The target was a glutaredoxin family protein from Providencia.

Target sequence: MTLTPQPPILIYTTPTCPDCKLLKEWLVKEQLSFEERDLTDPQIMAEAKARTGVRVAPITLIGEHIFYGTFSSQKPSIMAILKQATTKN

Starting antibody Fv (heavy chain H: and light chain L:, each numbered sequentially): VH: QVQLQQSGAEVKKPGESLKISCEASGYDFTYLNIGWVRQMPGKGLEWMGIIDLIIDEIRYSPPFQGQVTITADRSITTAYLEWSSLKASDTAMYYCARVFLRGPVGNMDPWGQGTLVTVSS VL: DIQMTQSPDSLAVSLGERATINCESSQTLYNEEIENSGLAWYQQKPGQPPKLLISWGSYRLSGVPDRFSGSGSGTSFTLTISSLQAEDVAVYYCQQLYSSPSTFGQGTRLEIK

The two are predicted to dock like this:
């Protein structure tokens, strides 16, 4: 049996963002590891804009797929890509 | 940092097969999206297609559907562009590039150095 | 498919002067949810692969000189080089990032006058 490791997850957040809190809580609940970058840092904001074209938290990268919008709007798409990533051969 | 190294220039005759490569390093290949772009001599850039390695999806621009095959070999972190029967009109520079997807398309960065394919009688 | 048309096809500009390259799409590239347009600009210097300069309408990539700027919205876009340098001799391409298949403009060749 060959298991694919979890794709890299990077999230861009702000400290006071309610949807960012929901996203992080869900990732922890699902035992998914992630890297977090704080959009209040001007260099991180510039990075996020150039990479994704999105300036409003939360922003989620799964590998090199970009997800944005509210947590509830992102969740189904994130679940779908992670399921496909873990079952590929 | 992601780096893309393409195979060397090719000189071929019409009717021959060819498979050119794009080897990725500096990131886990299994999570990349690799796009291919054709540039005919003295012409502009043409988007050919993409392989999405997370979901095992391949998409082609209509003019290239059925004309080339995009594949990958994860064990050697390499994407391929393949012709079963080359035509003189396939003479061009071919680039691979990493794609950051937002929906069905996205920015292409970085690019490989290119592979020149020359097809002549 | 979305058609991308650049103008002019070529231009010659004196060192230190402003260069302006235009790109027009056959339909809007604007995304109201994120309030920007799916448009990128690439530079291809002689004998080199393309290099991404500006993403998502106006966002300059790290390492790209600040003399390069992108502007526009909807269907009309402009790449501006505020003070032309010798190393800016290249062909410039716009690319729509709105729908599949992605498409490029035909290119604009920039030379030193």
């Amino acid at each position: 049996m060959t298991l694919t490791p979890q794709p890299p997850i990077l999230i861009y957040t702000t400290p006071t963002c309610p949807d960012c809190k929901l996203l992080k809580e869900w990732l922890v609940k699902e035992q998914l590891s992630f890297e977090e970058r704080d959009l209040t840092d001007p260099q991180i904001m510039a990075e996020a804009k150039a990479r994704t074209g999105v300036r409003v938290a939360p922003i989620t990268l799964i590998g090199e797929h970009i997800f944005y919008g509210t947590f509830s709007s992102q969740k189904p798409s994130i679940m779908a890509i992670l399921k496909q990533a873990t079952t590929k051969n | 940092q992601v780096q893309l190294q393409q195979s060397g220039a090719e000189v071929k005759k019409p009717g021959e097969s060819l498979k050119i490569s794009c080897e990725a390093s500096g990131y886990d290949f299994t999570y990349l999206n690799i796009g291919w772009v054709r540039q005919m001599p003295g012409k502009g850039l043409e988007w050919m297609g993409i392989i999405d390695l997370i979901i095992d999806e391949i998409r082609y621009s209509p003019p290239f559907q059925g004309q080339v095959t995009i594949t990958a070999d994860r064990s050697i972190t390499t994407a391929y562009l393949e012709w079963s029967s080359l035509k003189a009109s396939d003479t061009a520079m071919y680039y691979c590039a990493r794609v950051f997807l937002r929906g069905p398309v996205g920015n292409m960065d970085p690019w490989g150095q290119g592979t020149l394919v020359t097809v002549s009688s | 498919d979305i058609q991308m048309t650049q103008s002019p096809d070529s231009l010659a500009v004196s060192l230190g002067e402003r260069a302006t390259i235009n790109c027009e799409s056959s339909q809007t590239l604007y995304n109201e949810e994120i309030e920007n347009s799916g448009l990128a600009w690439y530079q291809q210097k002689p004998g080199q692969p393309p290099k991404l300069l500006i993403s998502w309408g106006s966002y300059r990539l790290s390492g790209v000189p600040d003399r390069f700027s992108g502007s526009g919205s909807g269907t009309s876009f402009t790449l501006t080089i505020s003070s032309l340098q010798a190393e800016d001799v290249a062909v410039y391409y716009c690319q729509q990032l709105y729908s599949s298949p992605s498409t490029f403009g035909q290119g604009t060749r920039l030379e030193i006058k």

All structures and effects described here were computed predictions for the binding interface, not measurements.

The takeaway for the first mutant, L:E35K + L:Y59S, was that predicted binding deteriorated sharply. In the parent, L:Glu35 in CDR-L1 formed a salt bridge with target Arg55, and L:Tyr59 in CDR-L2 lay against target Lys49, Ala50 and Gly53. The mutant could not be placed reliably on the target. Lysine would face a like charge and serine would cover less surface, so either may have contributed.

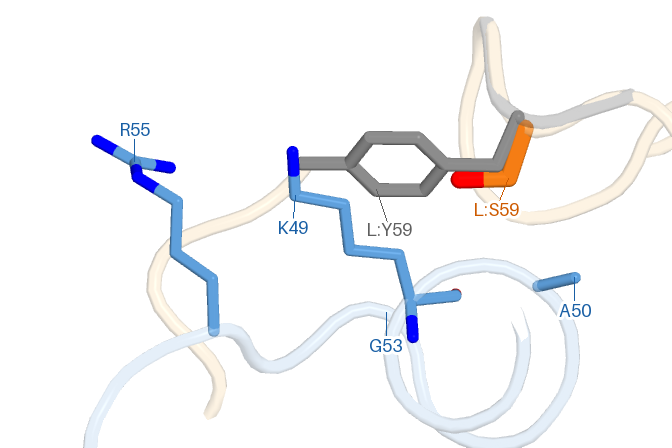
L:Y59S laid onto the parent's pose near target Lys49, Ala50, Gly53 and Arg55, with the old side chain gray, the new one orange and target residues blue. These views use one predicted model apiece and draw its polar contacts as dashes; the text follows the consensus of the predictions, so the two can differ.

Predicted binding strength for H:F100K was far lower than for the parent. H:Phe100 in CDR-H3 had packed against target Arg51 and Glu64, whereas lysine only grazed Glu64 and Ile66. A broad ring apparently suited this spot better than a flexible charged chain, despite the acid nearby.

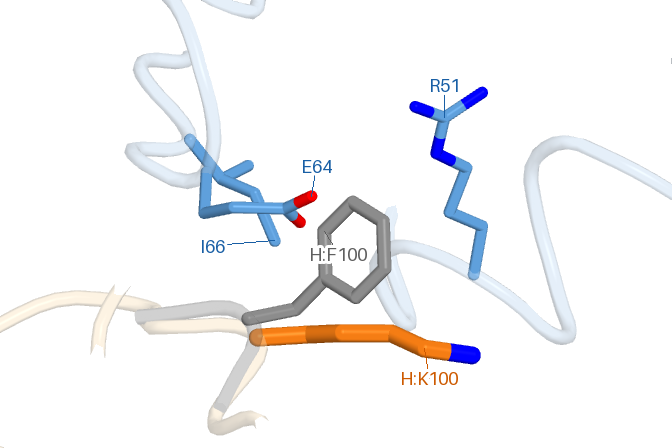
H:F100K with target Arg51, Glu64 and Ile66.

H:R98Y was expected to weaken the complex greatly. H:Arg98 in CDR-H3 had rested against target Glu64 and formed a salt bridge with it. With tyrosine, no dependable binding arrangement emerged, plausibly because a neutral ring could not replace that charge pairing.

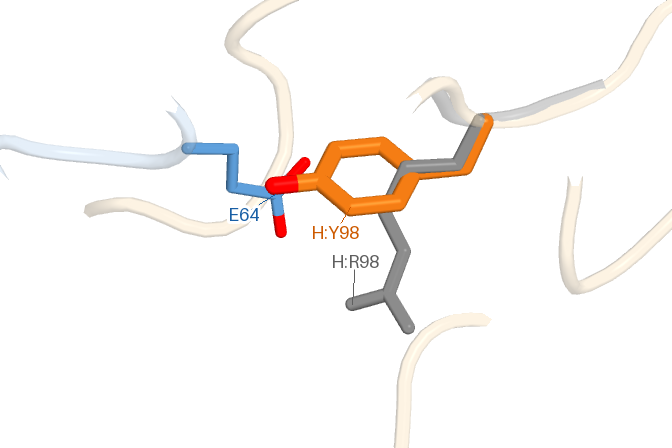
H:R98Y laid onto the parent's pose beside target Glu64.

According to the prediction, H:Y27V + H:I55L made the binder better at holding the target. In CDR-H1, valine kept little of the contact H:Tyr27 had made with target Glu64. In CDR-H2, H:Ile55 had packed only on target Gln84, while leucine reached His65, Ile81 and Gln84 and hydrogen-bonded to Gln84 through its backbone. Branching farther from the backbone may have improved the fit, though neither substitution was tested alone. This mutant became the parent.

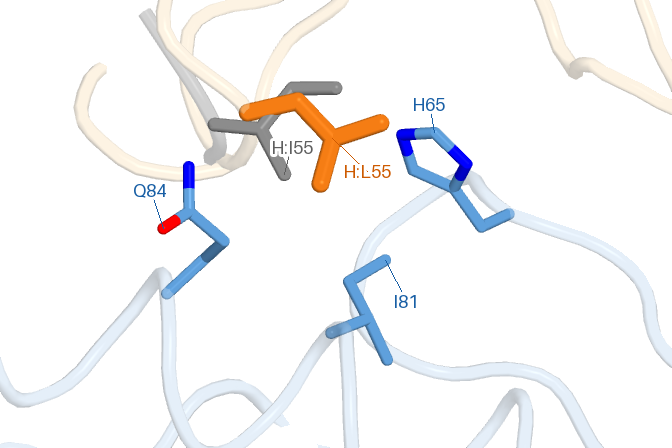
H:I55L with target His65, Ile81 and Gln84.

In a word, the prediction for H:Y31F was neutral. H:Tyr31 in CDR-H1 packed on Pro7 and Pro8 in the target's N-terminal loop, and phenylalanine kept that packing while also touching Gln6. Aromatic rings sit well against prolines, and the hydroxyl seemed to add little. The parent kept its tyrosine.

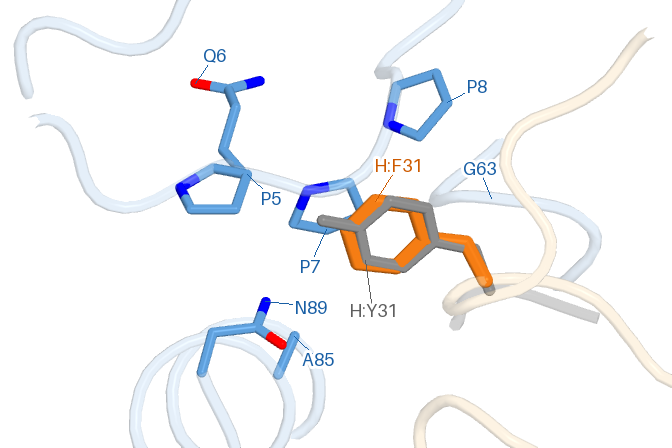
H:Y31F with target Gln6, Pro7, Pro8 and nearby residues.

For H:N33Q, the upshot was a steep fall in predicted binding. H:Asn33 in CDR-H1 had hydrogen-bonded to the backbone of target Glu64, and the mutant's position on the target was uncertain. Glutamine offers the same amide one carbon farther out, suggesting that this bond depended on exact reach.

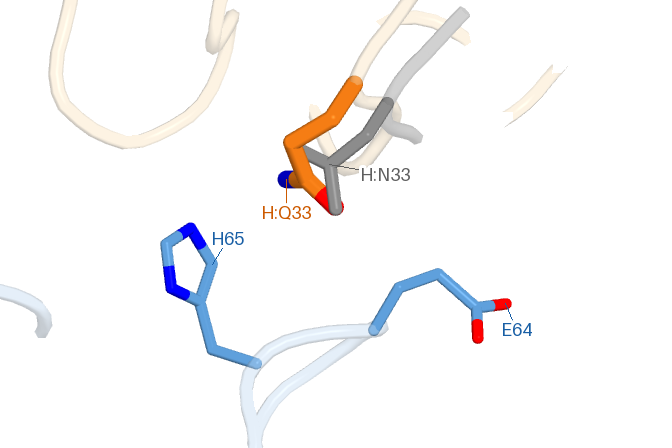
H:N33Q with target Glu64 and His65.

Modelled binding for L:Y59T came out well below the parent's. Threonine still packed on target Lys49 and Ala50 but lost the tyrosine's contact with Gly53. Glycine leaves backbone exposed for a flat ring to cover, which a short side chain probably could not do. The earlier serine mutant fitted this reading.

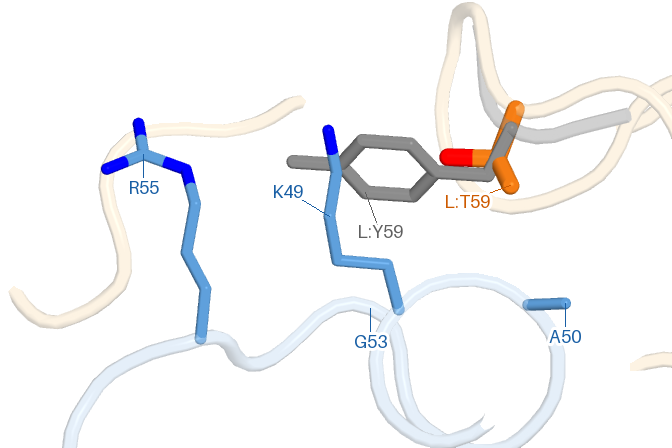
L:Y59T with target Lys49, Ala50, Gly53 and Arg55.

H:L101Q + L:E33I was expected to leave a much weaker complex. H:Leu101 in CDR-H3 had formed backbone-to-backbone hydrogen bonds with target Glu64 and Ile66, and L:Glu33 in CDR-L1 had packed on target Tyr68. The mutant had no trustworthy docked structure. Glutamine could in principle make the same backbone bonds, so the contacts did not explain the loss or show which substitution caused it.

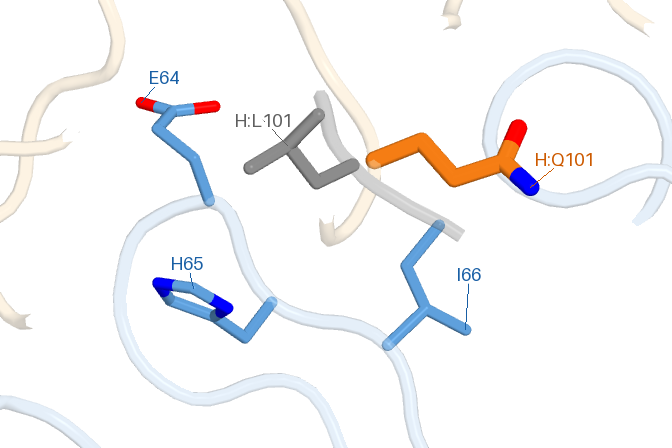
H:L101Q with target Glu64, His65 and Ile66.

By the prediction, H:D52Y made the binder far worse at holding the target. H:Asp52 in CDR-H2 had hydrogen-bonded to His65 on a target strand, and with tyrosine the complex could not be modelled with confidence. A short carboxylate is a natural partner for histidine, and the bulky ring may have both lost that bond and crowded the site.

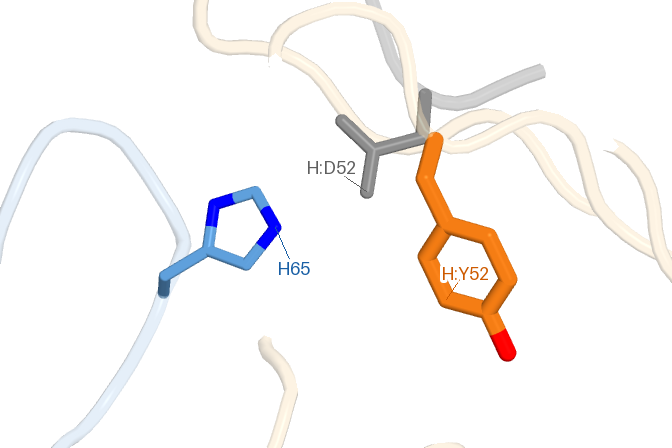
H:D52Y with target His65.

The computed verdict on L:S55V was much worse. L:Ser55, a framework residue, had hydrogen-bonded to the backbone of Ala50 in a target helix. Valine has no hydroxyl to offer there, which may be why the mutant found no convincing placement.

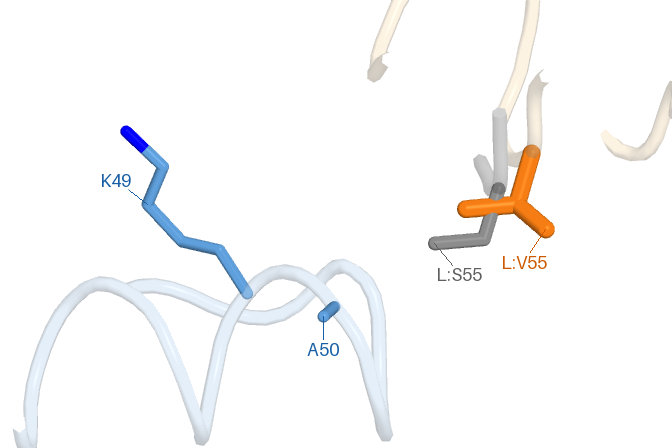
L:S55V with target Lys49 and Ala50.

The takeaway for H:V99R + H:N107D, both in CDR-H3, was that predicted binding deteriorated badly. Arginine, like valine, only brushed target Glu64. H:Asn107 had hydrogen-bonded to the backbone of target Ala50, while aspartate, which cannot donate to a carbonyl, made no consistent target contact. Elsewhere, H:Asn33 lost its bond to Glu64, H:Leu55 its packing on Gln84 and L:Ile34 its backbone bond to Arg55. New hydrogen bonds from L:Glu33 to target Tyr68 and from the L:Glu35 backbone to Arg55 evidently did not compensate. Either substitution could have driven these shifts.

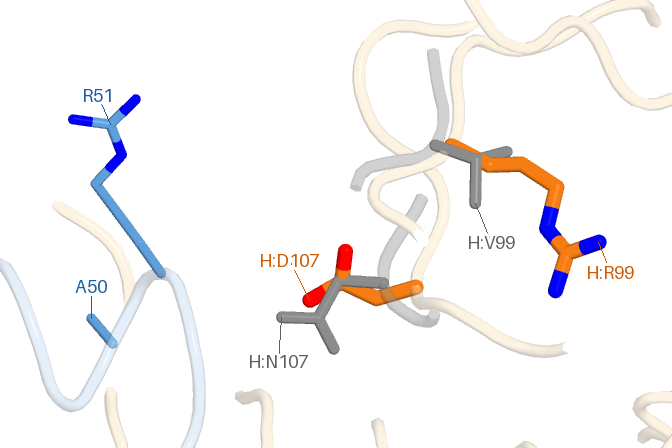
H:V99R + H:N107D with target Ala50 and Arg51.

Predicted binding strength for H:R98K + H:R102E fell far short of the parent's. Besides the H:Arg98 salt bridge to target Glu64, this pair put CDR-H3 residue H:Arg102 at stake, which had hydrogen-bonded to the target's Thr52 backbone and packed on Ile66 and Tyr68. No reliable complex was obtained. Lysine kept the charge but lacked arginine's forked head, and glutamate could not donate a hydrogen bond. Either might have mattered.

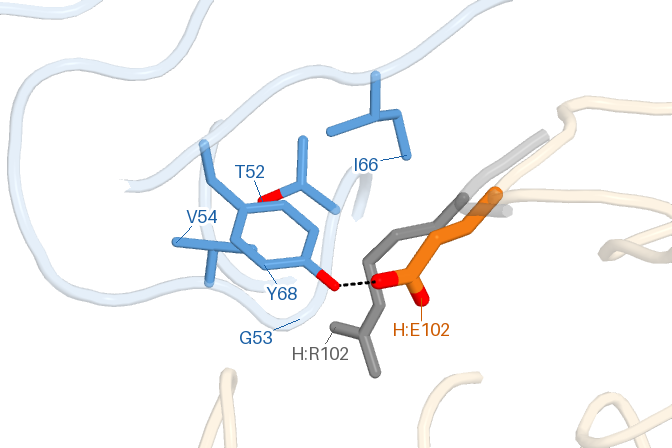
H:R102E with target Thr52, Gly53, Val54, Ile66 and Tyr68.

H:I54F was expected to strengthen the complex. H:Ile54 in CDR-H2 had packed on Ile81 and Ala85 in the target's C-terminal helix. Phenylalanine kept both and added Pro7 and Ile62, apparently filling a hydrophobic patch more completely. H:Leu55 traded target His65 for Ala85, H:Leu101 picked up His65, and H:Glu57 gained a hydrogen bond to Gln84, while H:Arg98 lost its packing on Glu64 but retained the salt bridge. This mutant became the parent.

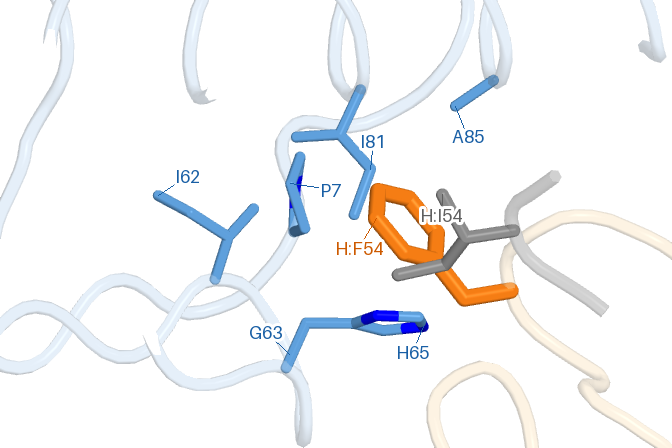
H:I54F with target Pro7, Ile62, Ile81, Ala85 and nearby residues.

According to the prediction, H:D52R + L:S55G left the binder much less able to hold the target. The substitutions removed the side chains that had hydrogen-bonded to target His65 and the Ala50 backbone, and the binding mode became uncertain. Their effects could not be separated, but together with the earlier tyrosine and valine mutants they suggested that both sites needed small polar residues.

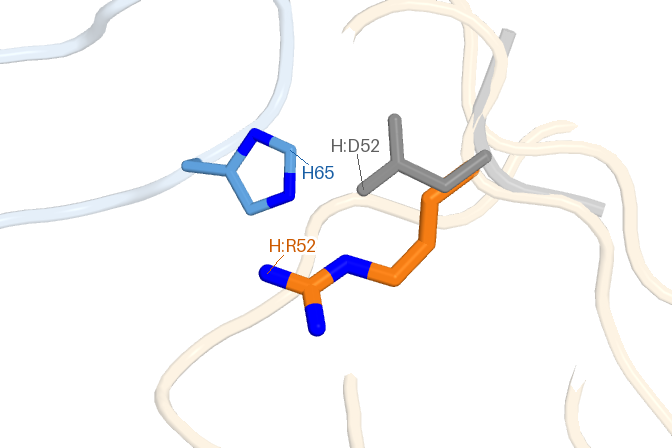
H:D52R with target His65.

In short, H:F54T + H:F100N was predicted to be far worse. H:Phe54 had covered target Pro7, Ile62, Ile81 and Ala85, and H:Phe100 had lain against Arg51 and Glu64. With both rings replaced by small polar groups, no credible bound structure remained. Lost packing was the likely cause, though each position's share was unknown.

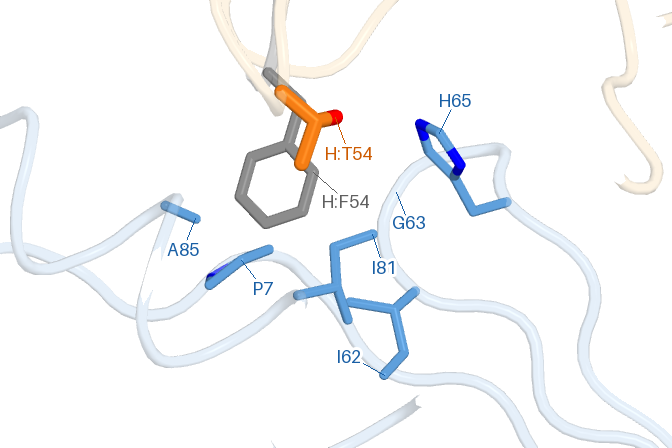
H:F54T with target Pro7, Ile62, Ile81, Ala85 and nearby residues.

The best design carried H:Y27V + H:I54F + H:I55L. Its interface was modelled with confidence, and it was predicted to bind far better than the starting antibody.

Final sequence: VH: QVQLQQSGAEVKKPGESLKISCEASGVDFTYLNIGWVRQMPGKGLEWMGIIDLFLDEIRYSPPFQGQVTITADRSITTAYLEWSSLKASDTAMYYCARVFLRGPVGNMDPWGQGTLVTVSS VL: DIQMTQSPDSLAVSLGERATINCESSQTLYNEEIENSGLAWYQQKPGQPPKLLISWGSYRLSGVPDRFSGSGSGTSFTLTISSLQAEDVAVYYCQQLYSSPSTFGQGTRLEIK

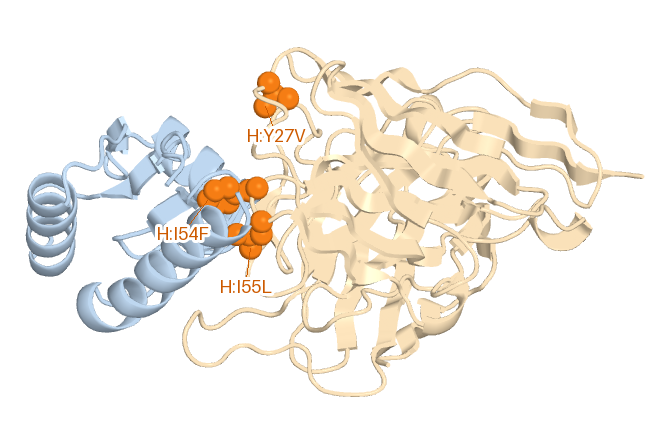
The whole final complex, with the target pale blue, the binder pale orange and side chains that differ from the start as orange spheres.

Overall, the predictions favored filling the target's hydrophobic patch at Pro7, Ile62, Ile81 and Ala85 with an aromatic ring at H:54. Leucine beside it at H:55 also appeared suitable, though it was only introduced together with H:Val27. Rings were preferred at H:100, against target Arg51 and Glu64, and at L:59, over Lys49 and Gly53. Either tyrosine or phenylalanine served at H:31, against the target's prolines.

The favored polar contacts looked exacting: H:Arg98 to target Glu64, H:Asn33 to its backbone, H:Asp52 to His65, and L:Ser55 to the Ala50 backbone. H:Leu101, H:Arg102, H:Asn107, L:Glu33 and L:Glu35 also contacted the target and seemed worth keeping, although they were changed only in double mutants. The predictions argued against replacing the packing rings with small or charged residues, lengthening or enlarging the short hydrogen-bonding side chains, and removing their polar groups or the charge facing Glu64.